The target was a PqqD family protein from Erythrobacteraceae.

Target sequence: MTQAKEMQQIFAPADDVLMSDAGELKVLMSMQQGHFVELNATGRAIWERLDGMATLAAIAADLQDVYDIPPEQCEAEVLEFVGNLREHRLVEPRD

Starting nanobody (VHH), numbered sequentially along the chain: EVQLQASGGGLVQPGGSLRLSCAASGITVSSYAMSWYRQAPGKQREVVATIYTSGTILYQDSVEGRFTISRDMAKNTVYLQMNSLKPEDTAVYFCNAHNIGIADYDYWGQGTQVTVSS

This is the structural model for those sequences.
């Protein structure tokens, strides 16, 4: 499976996710799963762009410009983060 | 409790090889982005290699072609095979596990000294 095909996917927050700010951290809670995760600065930057419209590739391209991150690293980390959120059922794919 | 036990450092001549090991407990290495970092005296800590959960591997330019990161799921261990060692590779090497984007899931092992000297 190629990373390029995965980067064309589009994701949005799951319908049952609650979001809260805890100081500088963003906390996501799955109402159905009953657990939460705290996002660090990297996670917040990606999460804010998961709007159900942008591909992961588009998100990575924007982040590369904003944070001056090498393209390969940025793409790998965007994909990794979305995978982590998907394991916690905090995001869902969109077509 | 999460523990990362780094080992395998030592003194080696230029051109030699070493294999570093990072045995993990309290986490499964395939569920985290696993990295090796190094820090030379008076220098900032720098990432050397990362293996992501997907299996994607990235290397620092200066070590690509000489170092190989790998993981053994059965032993829950991450390795760094270091070949063609140079004096500039001298540093304390650290194993790191982190969950990209998630706070409080960044674990560090104790360092292991690698010294490359004639």
């Amino acid at each position: 499976m190629t990373q390029a095909k995965e980067m064309q996917q589009i994701f949005a927050p799951a319908d049952d996710v609650l979001m809260s700010d805890a100081g500088e951290l963003k906390v996501l809670m799955s109402m159905q799963q009953g657990h939460f995760v705290e996002l660090n600065a990297t996670g917040r930057a990606i999460w804010e762009r998961l709007d159900g419209m942008a591909t992961l590739a588009a998100i990575a391209a924007d982040l590369q410009d904003v944070y001056d991150i090498p393209p390969e690293q940025c793409e790998a980390e965007v994909l990794e983060f979305v995978g982590n959120l998907r394991e916690h059922r905090l995001v869902e794919p969109r077509d | 409790e999460v523990q990362l036990q780094a080992s395998g450092g030592g003194l080696v001549q230029p051109g030699g090889s070493l294999r570093l090991s990072c045995a993990a407990s309290g986490i499964t290495v395939s569920s985290y982005a696993m990295s090796w970092y190094r820090q030379a005296p008076g220098k900032q800590r720098e990432v050397v290699a990362t293996i992501y959960t997907s299996g994607t591997i990235l290397y620092q330019d200066s070590v690509e072609g000489r170092f190989t990161i790998s993981r053994d799921m059965a032993k829950n261990t991450v390795y760094l095979q270091m070949n063609s060692l140079k004096p500039e590779d001298t540093a304390v090497y650290f194993c790191n596990a982190h969950n990209i984007g998630i706070a409080d899931y960044d674990y560090w092992g104790q360092g292991t000294q690698v010294t490359v000297s004639s």

All structures and binding effects were predicted by computation, and none was measured.

## Round 1: Y52N

Upon Y52N, the complex was predicted to form far less readily. In the starting binder, Y52 of CDR2 lay against the target's helical residues A76, E77 and E80 and hydrogen-bonded to E77. The variant could not be placed reliably, suggesting that a small amide could not replace the ring's reach and packing surface. The starting design remained the running best.

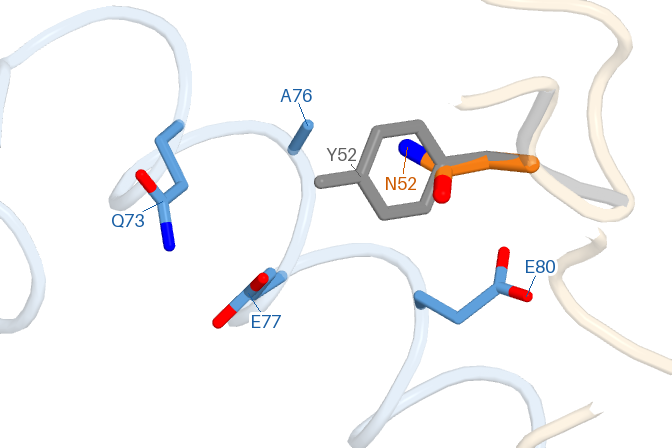
Y52N laid onto the earlier pose, with the old side chain gray, the new one orange and target Q73, A76, E77 and E80 blue. In every panel, a dashed line is a polar contact in that particular model; the description keeps to bonds found in a majority of the models.

## Round 2: T56A+I100A

Under T56A+I100A, the modelled interaction was disfavoured, and the pair was dropped. Binder T56 had only grazed target Q3, whereas I100 in CDR3 had rested on target E77 and E80, its backbone hydrogen-bonded to N84. No dependable pose emerged. Lost packing at position 100 was the likelier cause, although the mutations were not separated.

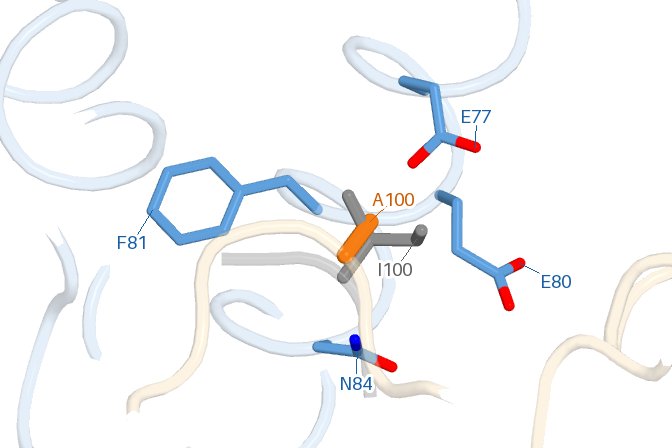
I100A beside target E77, E80, F81 and N84.

## Round 3: I100V

When I100V was introduced, the computed verdict for binding was improvement. Valine kept the packing against target E77 and E80 and the backbone hydrogen bond to N84, and also met F81. The shorter branched side chain may have seated more closely against the helix. I100V was carried forward.

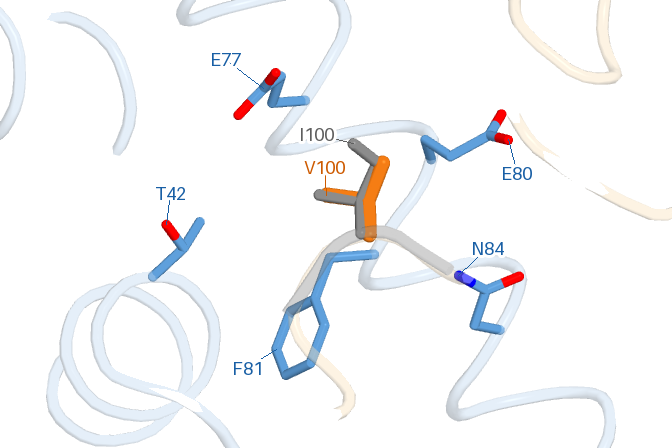
I100V with target E77, E80, F81 and N84.

## Round 4: N99L+D104N

In predicted binding, N99L+D104N made the binder superior to the running best, and both were kept. L99 lay against target N84, as the asparagine had. Binder D104 had hydrogen-bonded to the backbone of target E38 while sitting near its negative charge. N104 preserved that bond and packed against V37 and E38, and binder I102 regained a contact with V37 seen in the starting design. Relief of charge repulsion was a plausible explanation, but neither mutation was tested alone.

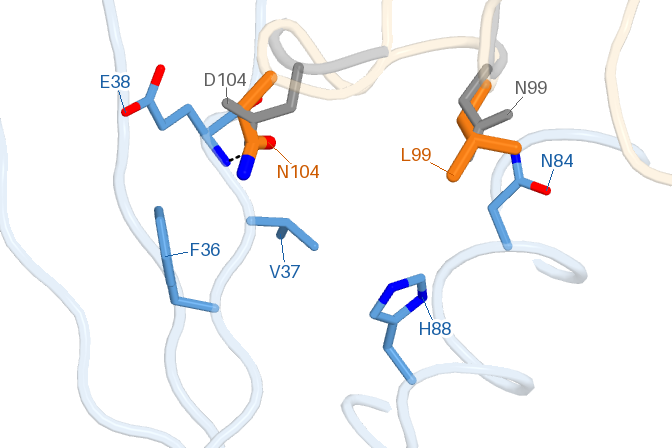
N99L+D104N with target V37, E38 and N84.

## Round 5: T56I+Y105S

The call for T56I+Y105S was that predicted binding was about flat. I56 turned glancing contacts with target Q3 and A76 into packing, while S105 gave up the tyrosine's light touch on target F36 and H88. Binder N104 lost its packing, and its hydrogen bond moved from the backbone of E38 to the side chain. Gains and losses may have cancelled, and the running best stood.

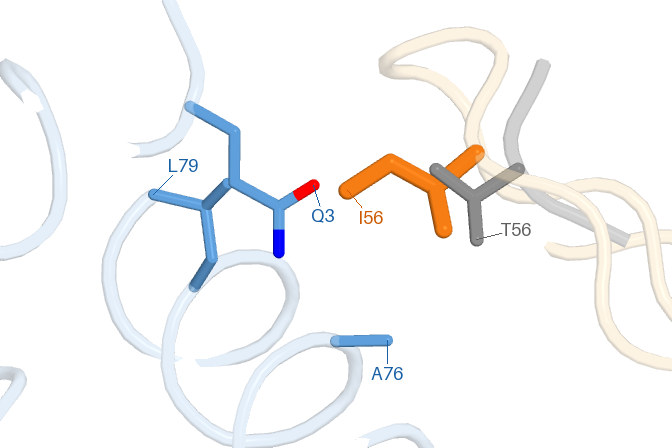
T56I beside target Q3, A76 and L79.

## Round 6: L99I+V100I+Y105E

The computed effect of L99I+V100I+Y105E on binding was negative, and the set was discarded. I99 still met target N84, but restoring I100 removed the F81 contact, consistent with round 3. E105 found no stable partner, and binder N104 lost its V37 packing and its bond to the E38 backbone. Any of these losses could have contributed.

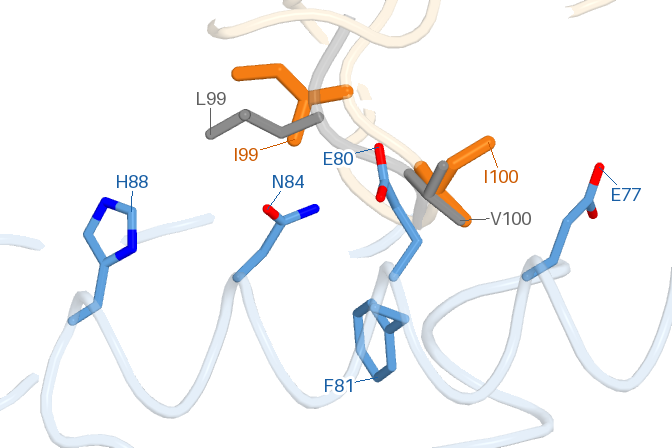
L99I+V100I with target E77, E80, F81 and N84.

## Round 7: Y52M+V100I+N104Y

Upon Y52M+V100I+N104Y, the modelled complex formed far less readily, and none of the mutations was kept. The variant had no trustworthy pose from which to read contacts. Methionine lacked the ring and hydroxyl that Y52 had presented to the target helix, recalling round 1, although reverting V100 or putting a bulky tyrosine beside target V37 and E38 might also have mattered.

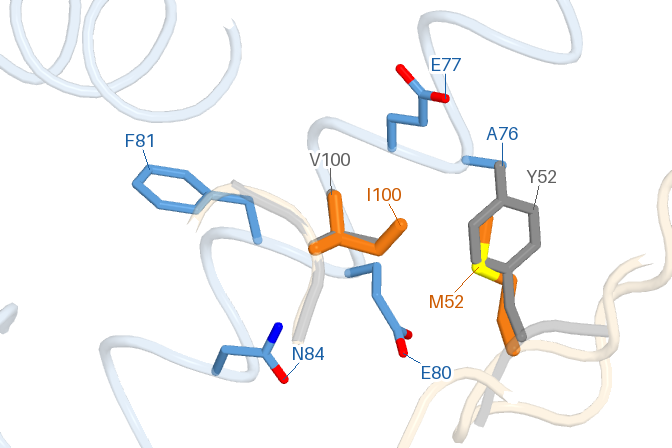
Y52M+V100I with target A76, E77, E80, F81 and N84.

## Round 8: S54T

Under S54T, the predicted interaction was essentially unaffected. The CDR2 serine had skimmed target E80, and threonine brushed both L79 and E80. Its extra methyl group apparently added little at the rim of the interface, and the running best was unchanged.

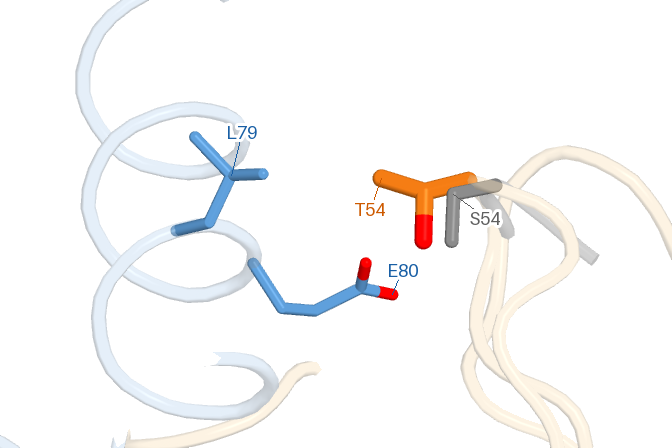
S54T beside target L79 and E80.

## Round 9: T53K+L99F+G101A

With T53K+L99F+G101A introduced, the computed verdict for binding was severe impairment, and the set was rejected. K53 exchanged the threonine's side-chain hydrogen bond to target E80 for one to N84 and a salt bridge with E87. F99 reached target H88, and A101 pressed against T42 and F81. However, binder V100 lost its backbone hydrogen bond to N84, suggesting that the added bulk shifted CDR3 at a cost the new contacts could not repay.

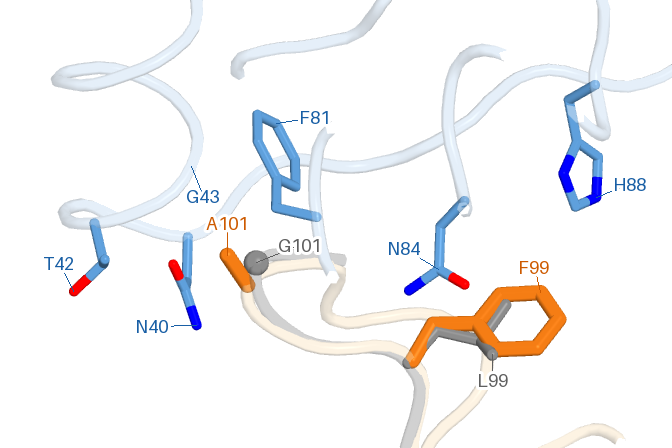
L99F+G101A with target N40, T42, F81, N84 and H88.

## Round 10: S54T+T56I+Y105S

In predicted binding, S54T+T56I+Y105S made the binder superior to the running best, and all three were carried forward. I56 packed against target Q3 and A76, T54 brushed L79 and E80, and S105 made no lasting contact. Binder N104 again lost its packing and its bond to the E38 backbone. These changes resembled those of rounds 5 and 8, so the contacts did not explain why two neutral steps helped in combination.

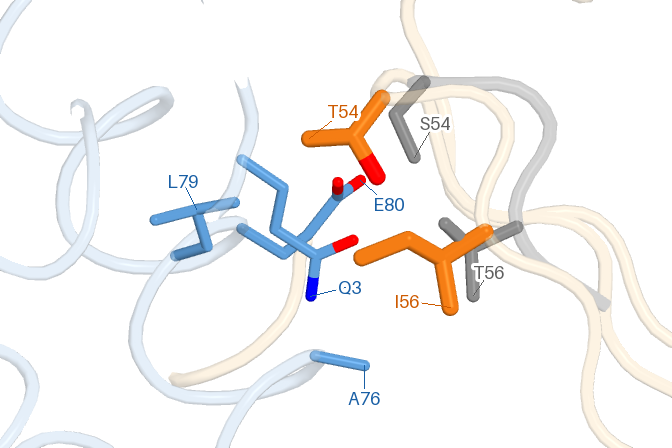
S54T+T56I with target Q3, A76, L79 and E80.

## Round 11: Y52E+G101P

For Y52E+G101P, the call was that predicted binding was sharply down. No reliable pose was found, and the running best stood. Glutamate at 52 would have brought a negative charge toward target E77 and E80. Binder G101 had shared a main-chain hydrogen bond with target N40, which proline, being rigid and lacking an amide hydrogen, could have disrupted. Either change might have sufficed.

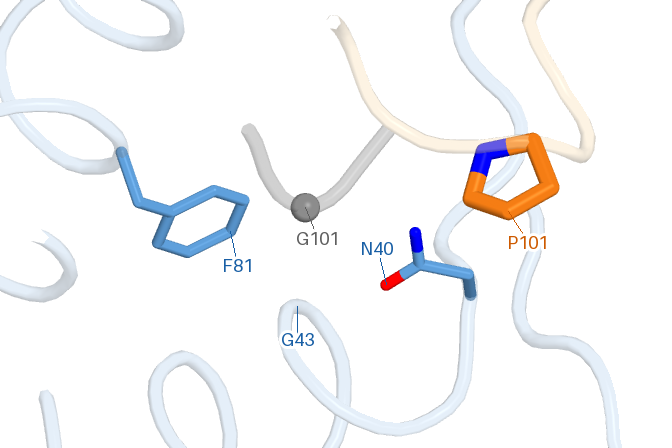
G101P laid onto the earlier pose, with target N40, G43 and F81.

## Round 12: Y52S+A103I

The modelled effect of Y52S+A103I on binding was strongly negative, and neither was retained. Binder A103 had paired its backbone with that of target E38 and nestled against E38 and N40, where isoleucine may have been too large. The variant's placement was uncertain, however, as with every other Y52 replacement, so loss of the tyrosine alone could have accounted for the result.

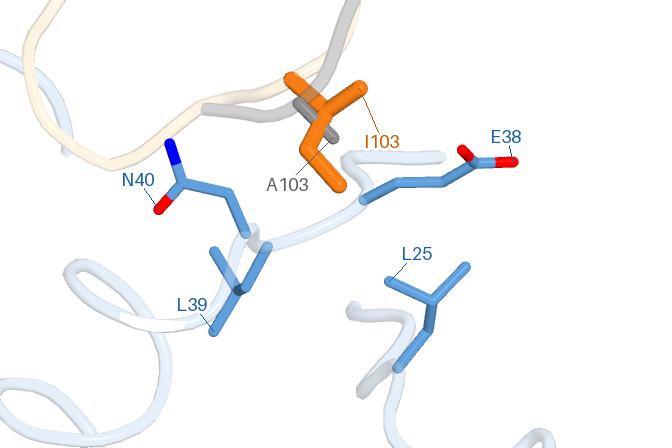
A103I beside target L25, E38, L39 and N40.

## Round 13: I102L+N104P

Upon I102L+N104P, the complex was predicted to form less readily, and the pair was dropped. L102 maintained the packing against target V37. P104 lost the asparagine's hydrogen bond to target E38 and scarcely reached that residue, while binder L99 came away from N84. The missing bond and a stiffer loop were plausible causes, though the proline was not tested separately.

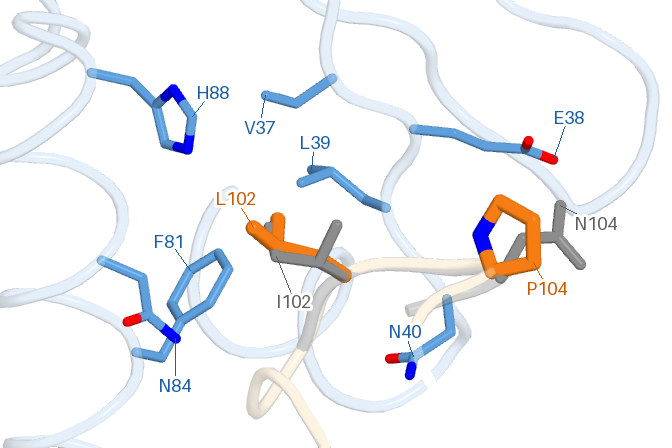
I102L+N104P with target V37, E38 and N84.

## Round 14: T53K+G101H

Under T53K+G101H, the computed interaction was disfavoured, leaving the running best in place. K53 repeated the exchange of polar contacts seen in round 9. H101 kept the main-chain bond to target N40, lay against T42, G43, E77 and F81, and hydrogen-bonded to E77. Binder I102 and A103 gained contacts with target F81 and L25, respectively, but V100 lost both its F81 packing and its backbone bond to N84. A side chain at 101 again appeared to unseat its neighbour.

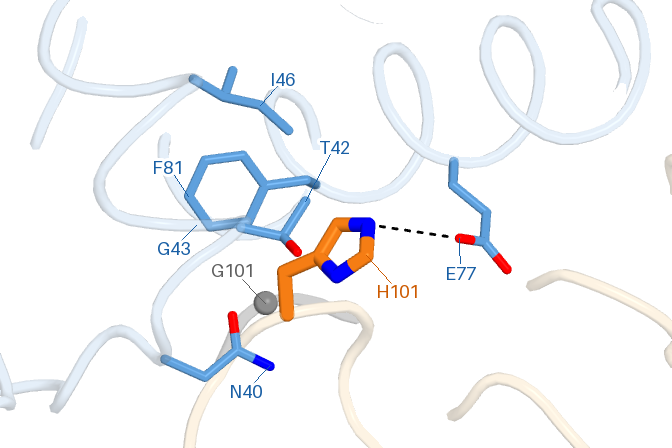
G101H with target N40, T42, G43, E77 and F81.

## Round 15: T53H+T54N+G101F

When T53H+T54N+G101F was introduced, the predicted verdict for binding was severe impairment, and the set was discarded. H53 lacked the threonine's side-chain hydrogen bond to target E80, and N54 stayed peripheral. F101 spread across target T42, G43, I46, E77 and F81, yet binder L99 lost N84, and V100 lost both F81 and its bond to N84. The ring's packing seemed to come at the expense of the preceding residues.

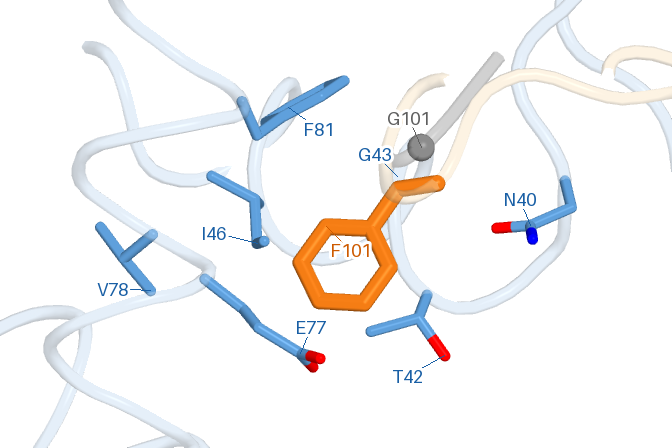
G101F with target N40, T42, G43, I46, E77 and F81.

## Round 16: A33I+L99Y+G101Y

In predicted binding, A33I+L99Y+G101Y made the binder far inferior to the running best, which was retained. I33 in CDR1 firmed up a faint contact with target E80, and Y99 stayed against N84. Y101 covered the same patch as F101 and hydrogen-bonded to target E77. The backbone bond from binder V100 to N84 disappeared once more, this time with T53 intact, which pointed to position 101 without isolating it.

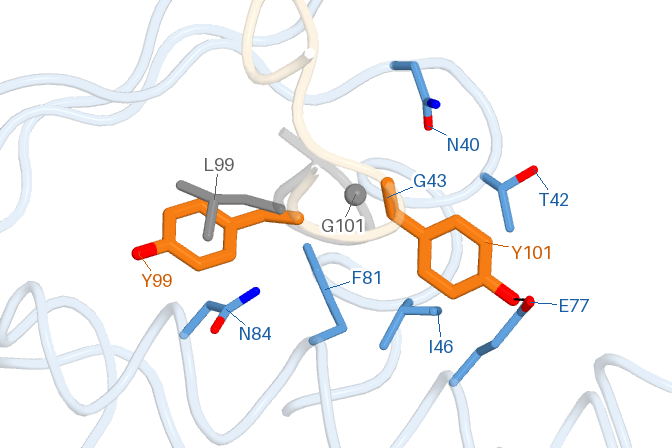
L99Y+G101Y with target N40, T42, I46, E77, F81 and N84.

## The resulting design

The best design carried S54T+T56I+N99L+I100V+D104N+Y105S. It was predicted to bind far better than the starting nanobody, and its interface was modelled with confidence.

Final sequence: EVQLQASGGGLVQPGGSLRLSCAASGITVSSYAMSWYRQAPGKQREVVATIYTTGIILYQDSVEGRFTISRDMAKNTVYLQMNSLKPEDTAVYFCNAHLVGIANSDYWGQGTQVTVSS

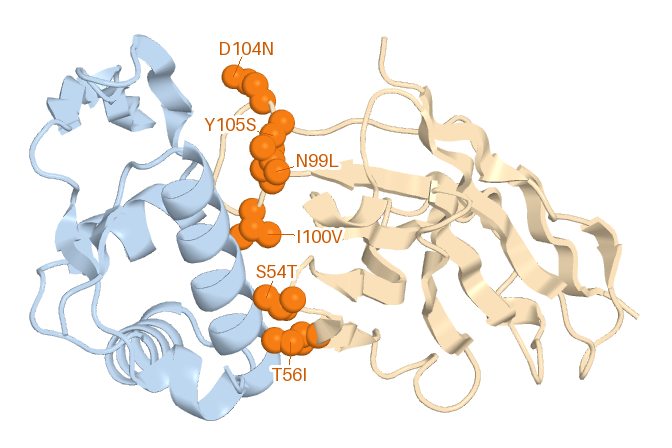
The final complex, with the target pale blue, the binder pale orange and side chains that differ from the start shown as orange spheres.

The predictions favoured a binder whose CDR2 covered the target's acidic helix with uncharged side chains. Y52 supplied an aromatic surface and a hydrogen bond to E77, T53 bonded to E80 through backbone and hydroxyl, and L58 rested on E72 and Q73. A hydrophobic I56 against target Q3 and A76 was favoured only together with T54 and S105.

In CDR3, the predictions favoured modest side chains that preserved main-chain hydrogen bonds to the target: valine at 100 facing F81 and bonded to N84, glycine at 101 paired with N40, and alanine at 103 paired with E38. Aliphatic L99 and I102 packed against target N84 and V37, and a neutral N104, introduced together with L99, bonded to E38 without the repulsion expected of aspartate.

The predictions argued against replacing Y52 and, with the caveat that these mutations came only in combinations, against any side chain at 101, larger residues at 53, and proline at 101 or 104. Extra contacts were not favoured when they came with the loss of the backbone hydrogen bond from binder V100 to target N84.